# Nanobody design against a Thermoproteaceae transposase

The target is a transposase from Thermoproteaceae, possibly one domain of it: MESVRSVRRAVAVEVESPPPELSAVEEAYRRIVEEAAVYVAERGRLEREKREELYRRFRELYPLPAQLVQQAMNQGVEVGKSFLEARRDGRVHKPRPEVRRVSIRFAKDS

The starting nanobody, numbered sequentially along its chain: DVQLQESGGGLVQAGGSLRLSCAASGSSSKFNIMGWWRQAPGKEREFVARIYGGESTKLADSVKGRFTISIDSAENTLALQMNRLKPEDTAVYYCFAQNRDDYWGQGTQVTVSS

This is the structural model for those sequences.
Amino acid sequence: MESVRSVRRAVAVEVESPPPELSAVEEAYRRIVEEAAVYVAERGRLEREKREELYRRFRELYPLPAQLVQQAMNQGVEVGKSFLEARRDGRVHKPRPEVRRVSIRFAKDS
Amino acid sequence: DVQLQESGGGLVQAGGSLRLSCAASGSSSKFNIMGWWRQAPGKEREFVARIYGGESTKLADSVKGRFTISIDSAENTLALQMNRLKPEDTAVYYCFAQNRDDYWGQGTQVTVSS
């Protein structure tokens, strides 16, 4: 009955450090940007109620201060909307946006 | 493809302890985040604990001081040590892991009787 699983193929459970070229803060920020972008690419926009839900989720998952989480989410929405426009115009054929590199933006006057 | 399997759930009296384990199998064993969420009947799934980046841990306020999350190197599993259990800890506990994708286990029932 349980033939689909192979007990001998169990793998080590490992929570790895971020890639060498990214700090832990940068990798967490990048992940938030990507997740928000994927959501927007799939749903068209990020409504207030869902934004609050994702914010809470990101604060639970990632060790970032509130300001950086909010900024990463804003950037992700922009990326997602740009992705949808590009796909609609035939410039991109991928099913979802991929965010490999990101610049963390700090508000200068806020 | 990744599969997560929880174990260690069961029935325990208030004040008791349980240790949950989560094993991973499949094509990928490296994750950025692993953790535990739980869901009681009629409630939303809620955060319990997670490990980020191999060393950063966070626990929900309701379990701080009672629960500990760790990687058990001897069993090669994610573990959740639950001490001083209360009836309100009764829930299905889900293992969570993330790399590029999210993975959830099937859940293990924890029931704390008074």

Every structure and outcome here comes from computation, and no affinity has been measured.

## Trial 1

We begin with Asn32Leu in CDR1 and Tyr52Phe in CDR2, which rank about level with the parent sequence. Leu32 settles against target Arg31. Phe52 keeps the ring's packing on target Ala28, Tyr62 and Pro63 and adds Ala24, but cannot make tyrosine's hydrogen bonds to the backbone. Contacts with target Val11 and Ala12 also disappear. Gains and losses may cancel, and we keep the parent sequence.

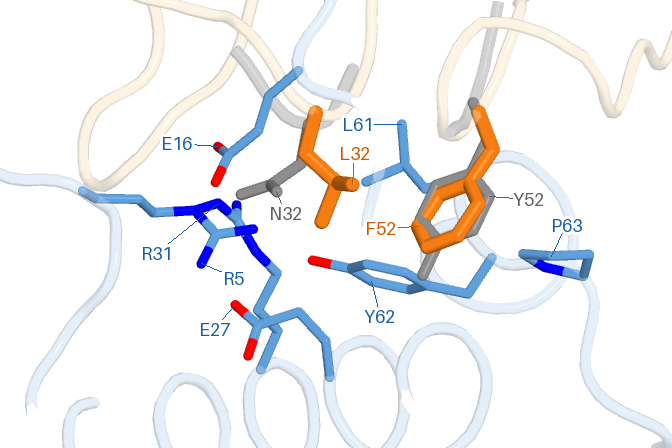
Asn32Leu and Tyr52Phe with target residues including Arg31, Tyr62 and Pro63; old side chains are gray, new ones orange and the target's blue. In every panel, a dashed line is a polar contact in that particular model; the description keeps to bonds found in a majority of the models.

## Trial 2

Gln98Phe and Asp102Trp, both in CDR3, rank far worse, and the nanobody cannot be placed reliably. Gln98 was hydrogen-bonded to target Arg31 and Tyr62, while Asp102 formed a salt bridge with Arg57. Bulky, uncharged rings are probably poor substitutes for these polar partners.

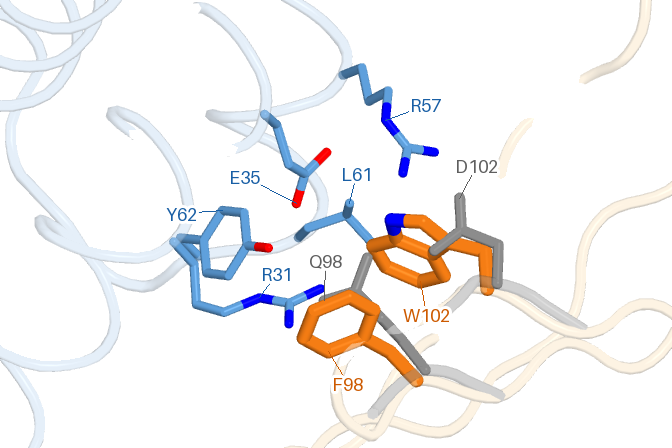
Gln98Phe and Asp102Trp, overlaid on the parent pose, with target Arg31, Arg57 and Tyr62.

## Trial 3

Ile33Val, Ser56Asn and Arg100Ser, one change in each CDR, together rank better. Val33 retains contact with target Leu61 but loses Tyr62. Asn56 rests on target Pro63, which serine only brushed. Position 100 grazes target Arg31 either way, though removing its positive charge may ease repulsion. We cannot apportion the credit, and all three enter the parent sequence.

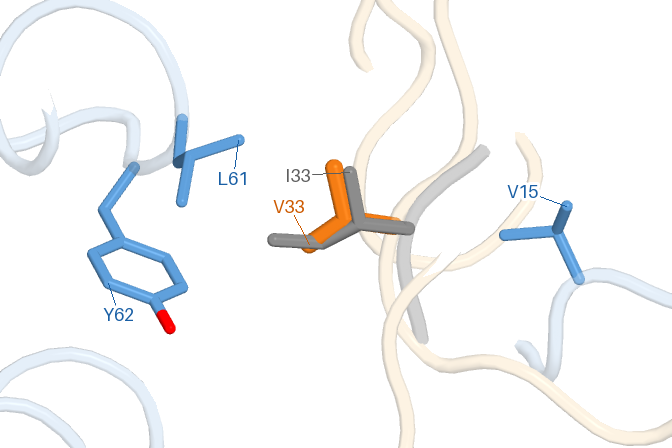
Ile33Val with target Val15, Leu61 and Tyr62.

## Trial 4

Arg50Met with Lys58Tyr in CDR2 is computed to be strongly unfavorable, yielding no dependable binding mode. Arg50 donated hydrogen bonds to the backbone of target Glu60 and Leu61, and Lys58 to that of Arg59. Exposed carbonyls near a helix end suit positive donors, so losing both plausibly removes an anchor.

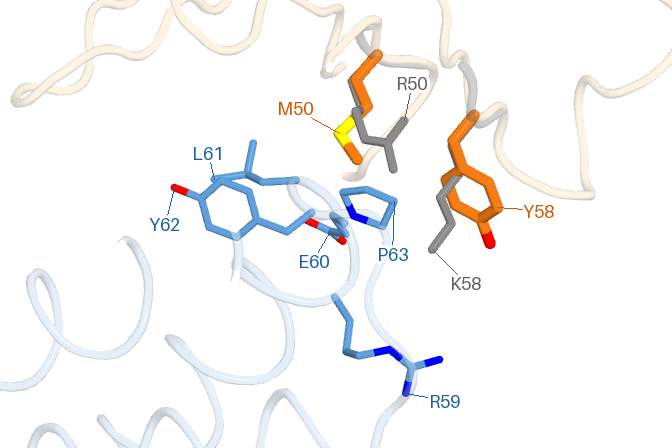
Arg50Met and Lys58Tyr, overlaid on the parent pose, with target Arg59, Glu60 and Leu61.

## Trial 5

Asn32Leu and Tyr52Phe return, and on this parent sequence they rank better. The nanobody shifts, with Leu32 against target Ala24 where asparagine met Arg31. Phe52 gives up a hydrogen bond to target Ala28 but covers Ala24, Val25, Ala28, Tyr62 and Pro63. Contacts with target Val11, Glu14 and Glu16 go, so fuller coverage of the nonpolar patch seems to compensate.

We keep both. Notice that the same pair has fared differently in two backgrounds.

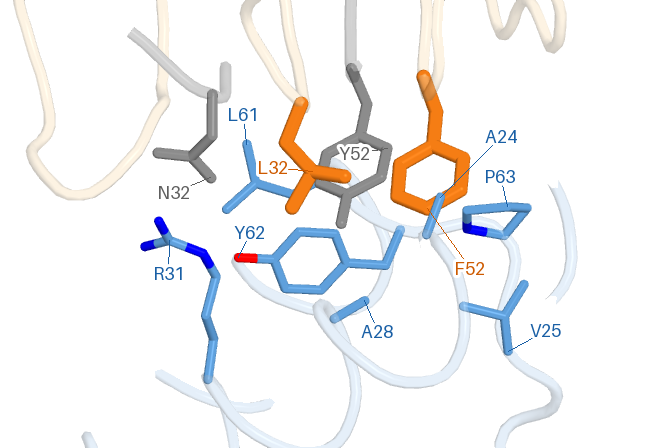
Asn32Leu and Tyr52Phe with target Ala24, Val25, Ala28, Tyr62 and Pro63.

## Trial 6

With Lys58His in CDR2 and Asn99Ala in CDR3, the design ranks worse. Ala99 still hydrogen-bonds to target Arg31, since that bond uses the nanobody's backbone. The shorter His58 loses lysine's bond to target Arg59, and as the pose moves, Phe52 leaves target Val25. The lysine looks the likelier loss, though it is not tested alone.

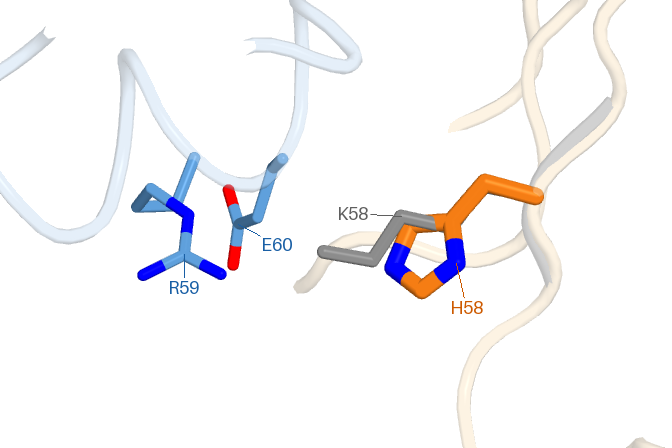
Lys58His with target Arg59 and Glu60, the parent overlaid on the new pose.

## Trial 7

Leu32Thr and Ser100Gly are computed to be unfavorable. Thr32 lies against target Arg31 instead of Ala24, while position 100 remains peripheral. The shifted nanobody regains contacts with target Val11 and Ala12, but loses packing on Val25 and Tyr62. That trade suggests the nonpolar patch matters more than those recovered contacts.

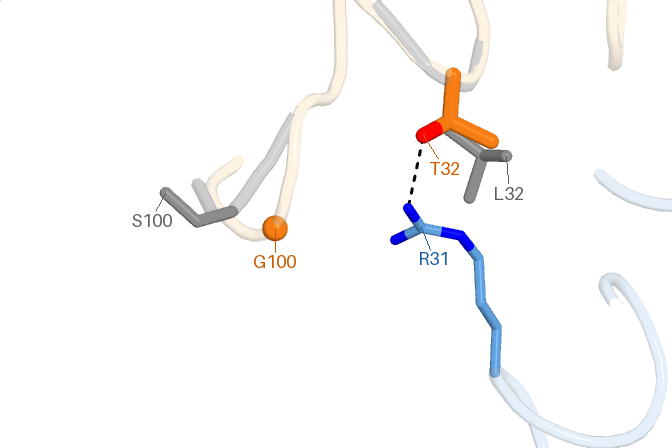
Leu32Thr and Ser100Gly with target Arg31, the parent overlaid on the new pose.

## Trial 8

Next come Leu32Ser and Phe52Trp, which rank worse. Ser32 leaves target Ala24 and only skims Val15. Trp52 reaches target Pro18 but misses Val25, and the nanobody's Val33 comes off target Tyr62. The pose again moves toward target Val11 and Ala12, perhaps because a small polar residue cannot hold leucine's place.

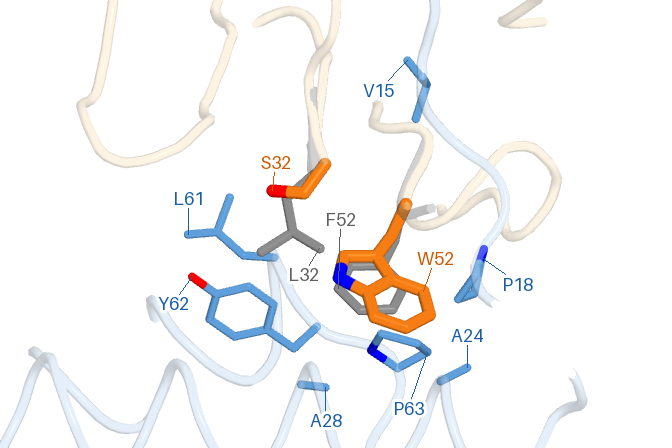
Leu32Ser and Phe52Trp with target Val15, Pro18, Ala24 and Tyr62, the parent overlaid on the new pose.

## Trial 9

Leu32Phe, paired with Glu55Arg in CDR2, ranks far worse. The pose shifts, and Phe32 meets target Glu27 instead of Ala24, perhaps being too bulky for leucine's spot. Glu55 sat near the like-charged target Glu21, so reversing its charge looks attractive. Yet Arg55 forms no salt bridge and merely brushes target Ser17.

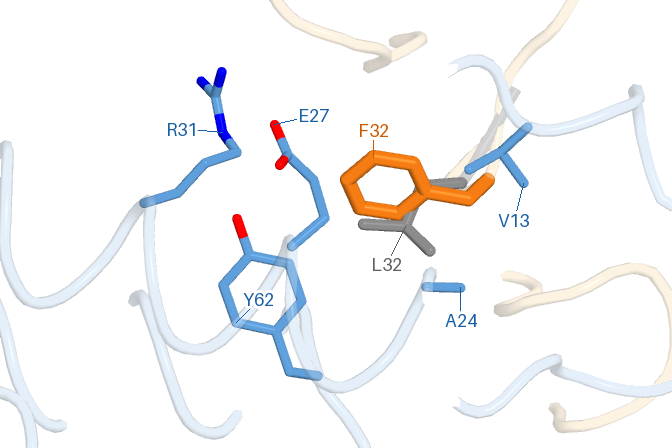
Leu32Phe with target Ala24, Glu27 and Arg31, the parent overlaid on the new pose.

## Trial 10

Arg50Glu and Phe52Val are computed to be strongly unfavorable, with no trustworthy pose. Glutamate cannot donate arginine's hydrogen bonds to the backbone of target Glu60 and Leu61. Valine is probably too short to span from target Ala24 to Pro63. Either loss could be enough.

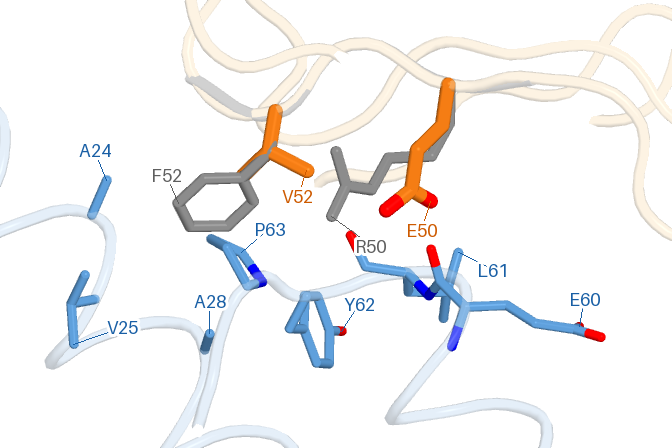
Arg50Glu and Phe52Val, overlaid on the parent pose, with target Ala24, Glu60, Leu61 and Pro63.

## Trial 11

The combination of Phe52Glu, Asn56Asp and Ser100Gly ranks far worse, leaving the placement uncertain. Phe52 and Asn56 both lay against target Pro63, while Ser100 hardly met the target. Burying carboxylates on this largely nonpolar surface would cost them their water, a likely explanation.

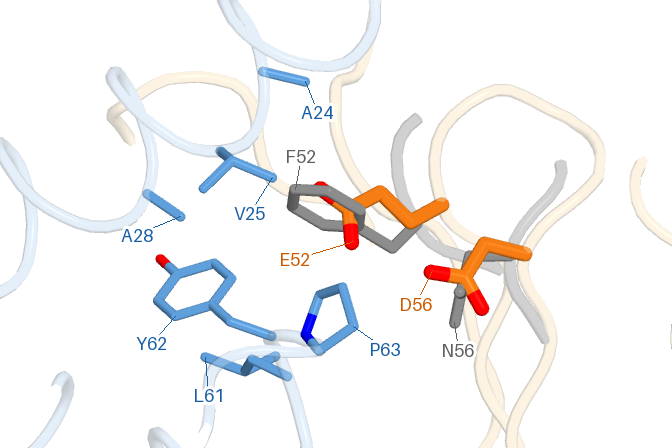
Phe52Glu and Asn56Asp, overlaid on the parent pose, with target Val25, Tyr62 and Pro63.

## Trial 12

Now take Phe52Lys with Glu55Arg. They rank far worse, and no convincing complex emerges. Both could in principle complement target Glu21, but lysine replaces the ring that covered target Val25, Ala28 and Tyr62. That patch appears to suit positive charge no better than negative, although Arg55 may share the blame.

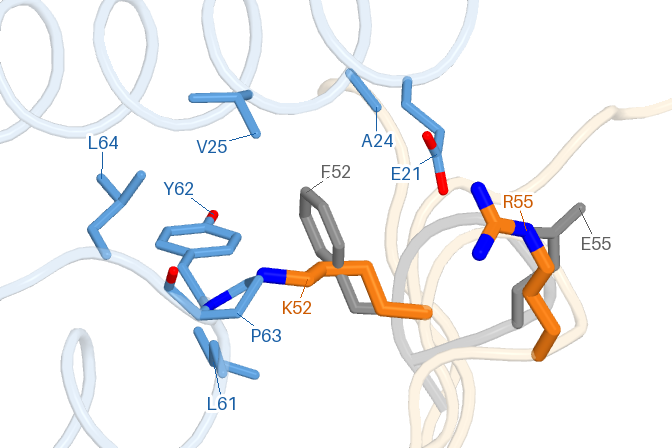
Phe52Lys and Glu55Arg, overlaid on the parent pose, with target Glu21, Val25 and Tyr62.

## Trial 13

For Arg50Asp with Phe52Ile, the computed effect is strongly unfavorable, and the pose is unresolved. Aspartate would face the target's Glu60 and Leu61 carbonyls with a negative charge and no donor. Isoleucine is hydrophobic but lacks the flat face that lay on target Tyr62 and Pro63. We cannot separate the two effects.

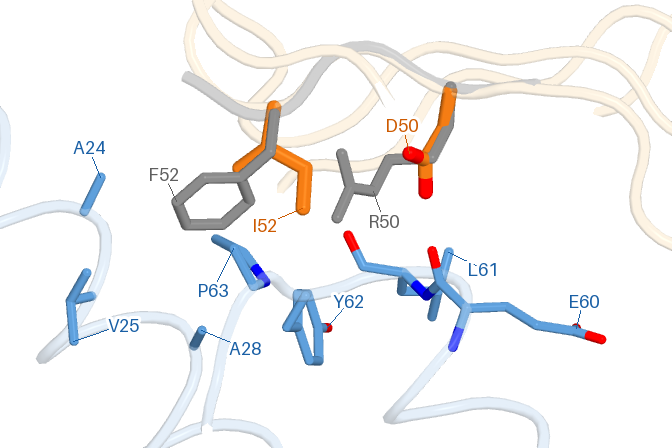
Arg50Asp and Phe52Ile, overlaid on the parent pose, with target Glu60, Leu61, Tyr62 and Pro63.

## Trial 14

Val33Tyr and Asn56Trp rank far worse, without a reliable binding mode. Val33 sat against target Tyr62 and Asn56 against Pro63. Both positions already reach the target with modest side chains, so large rings may simply crowd the interface.

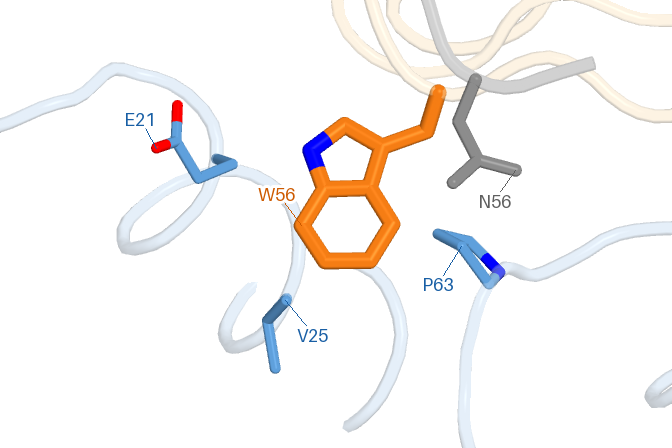
Asn56Trp with target Glu21, Val25 and Pro63.

## Trial 15

Gly53Asp in CDR2 and Asp101Gly in CDR3 are computed to be favorable. Asp53 rests against target Ala24, where glycine made no lasting contact. Asp101 only grazed target Arg31, and Gly101 has no steady partner. The added packing may help, as might altered loop flexibility, but these contacts do not settle it. Both join the parent sequence.

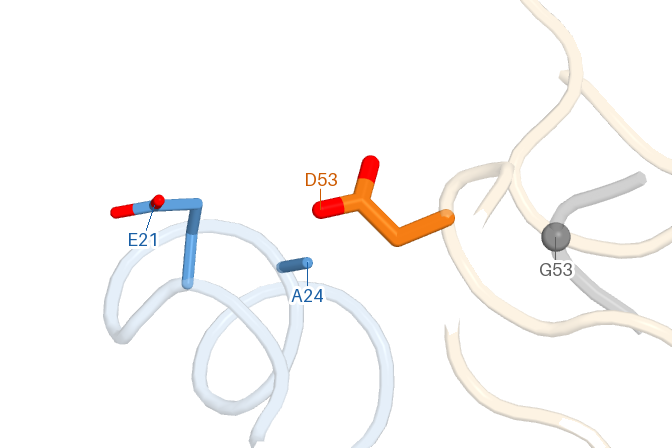
Gly53Asp with target Glu21 and Ala24.

## Trial 16

Val33Phe plus Asp102Gly ranks far worse, and the nanobody finds no well-defined position. A ring again replaces the valine beside target Tyr62, while glycine removes Asp102's salt bridges to target Arg31 and Arg57. Crowding and lost charge pairing are both plausible causes.

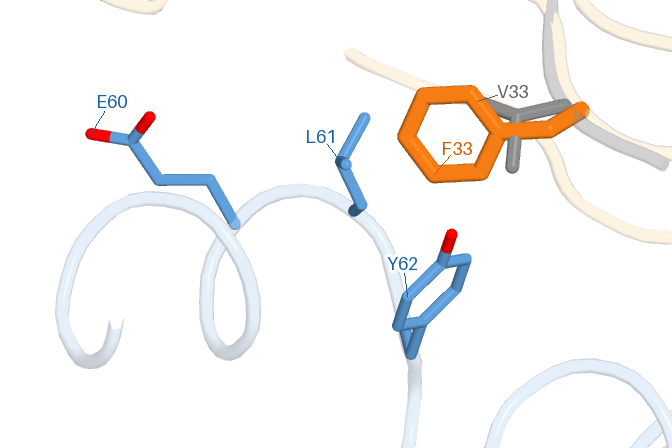
Val33Phe, overlaid on the parent pose, with target Glu60, Leu61 and Tyr62.

## Trial 17

Phe52Trp with Ser100Tyr ranks far worse. Trp52 keeps target Ala24, Tyr62 and Pro63, exchanging Ala28 for Val25. Tyr100 even gains a hydrogen bond to target Arg31 through its backbone, where serine scarcely made contact. The contacts do not explain so large a drop.

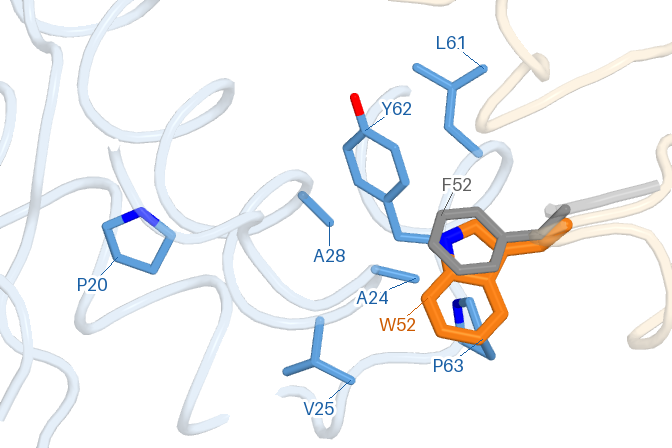
Phe52Trp with target Ala24, Val25, Ala28, Tyr62 and Pro63.

## What this target wants from a binder

The best design comes from trial 15 and ranks far better than the start, with a confidently predicted interface. It carries Asn32Leu, Ile33Val, Tyr52Phe, Gly53Asp, Ser56Asn, Arg100Ser and Asp101Gly.

Its sequence: DVQLQESGGGLVQAGGSLRLSCAASGSSSKFLVMGWWRQAPGKEREFVARIFDGENTKLADSVKGRFTISIDSAENTLALQMNRLKPEDTAVYYCFAQNSGDYWGQGTQVTVSS

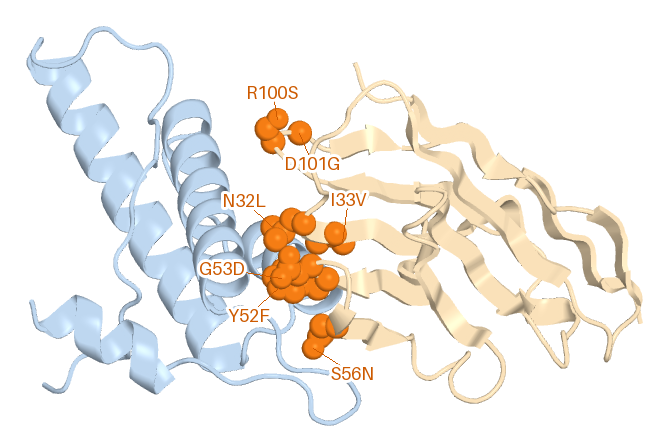
The whole final complex, with the target pale blue, the nanobody pale orange and side chains that differ from the start as orange spheres.

The predictions favor closely sized side chains on the target's Ala24, Ala28, Tyr62 and Pro63. The nanobody's Phe52 spans this patch, flanked by Leu32 and Asp53 at target Ala24, a compact Val33 at Tyr62 and Asn56 at Pro63. Its Trp37 and Phe96 cover target Leu61 and its Phe47 meets Glu60, though these three are untested.

Around that core, they favor keeping the polar anchors. The nanobody's Arg50 and Lys58 supply positive donors to the target backbone from Arg59 to Leu61. Its Gln98 hydrogen-bonds to target Arg31 and Tyr62, its backbone at 99 engages Arg31, and its Asp102 pairs with Arg31 and Arg57.

They disfavor replacing those anchoring side chains, putting rings at nanobody position 33, exchanging Leu32 for small polar residues or phenylalanine, and making position 52 charged, aliphatic or as large as tryptophan. Every trial combines changes, so these preferences are inferences, and they can depend on the parent sequence.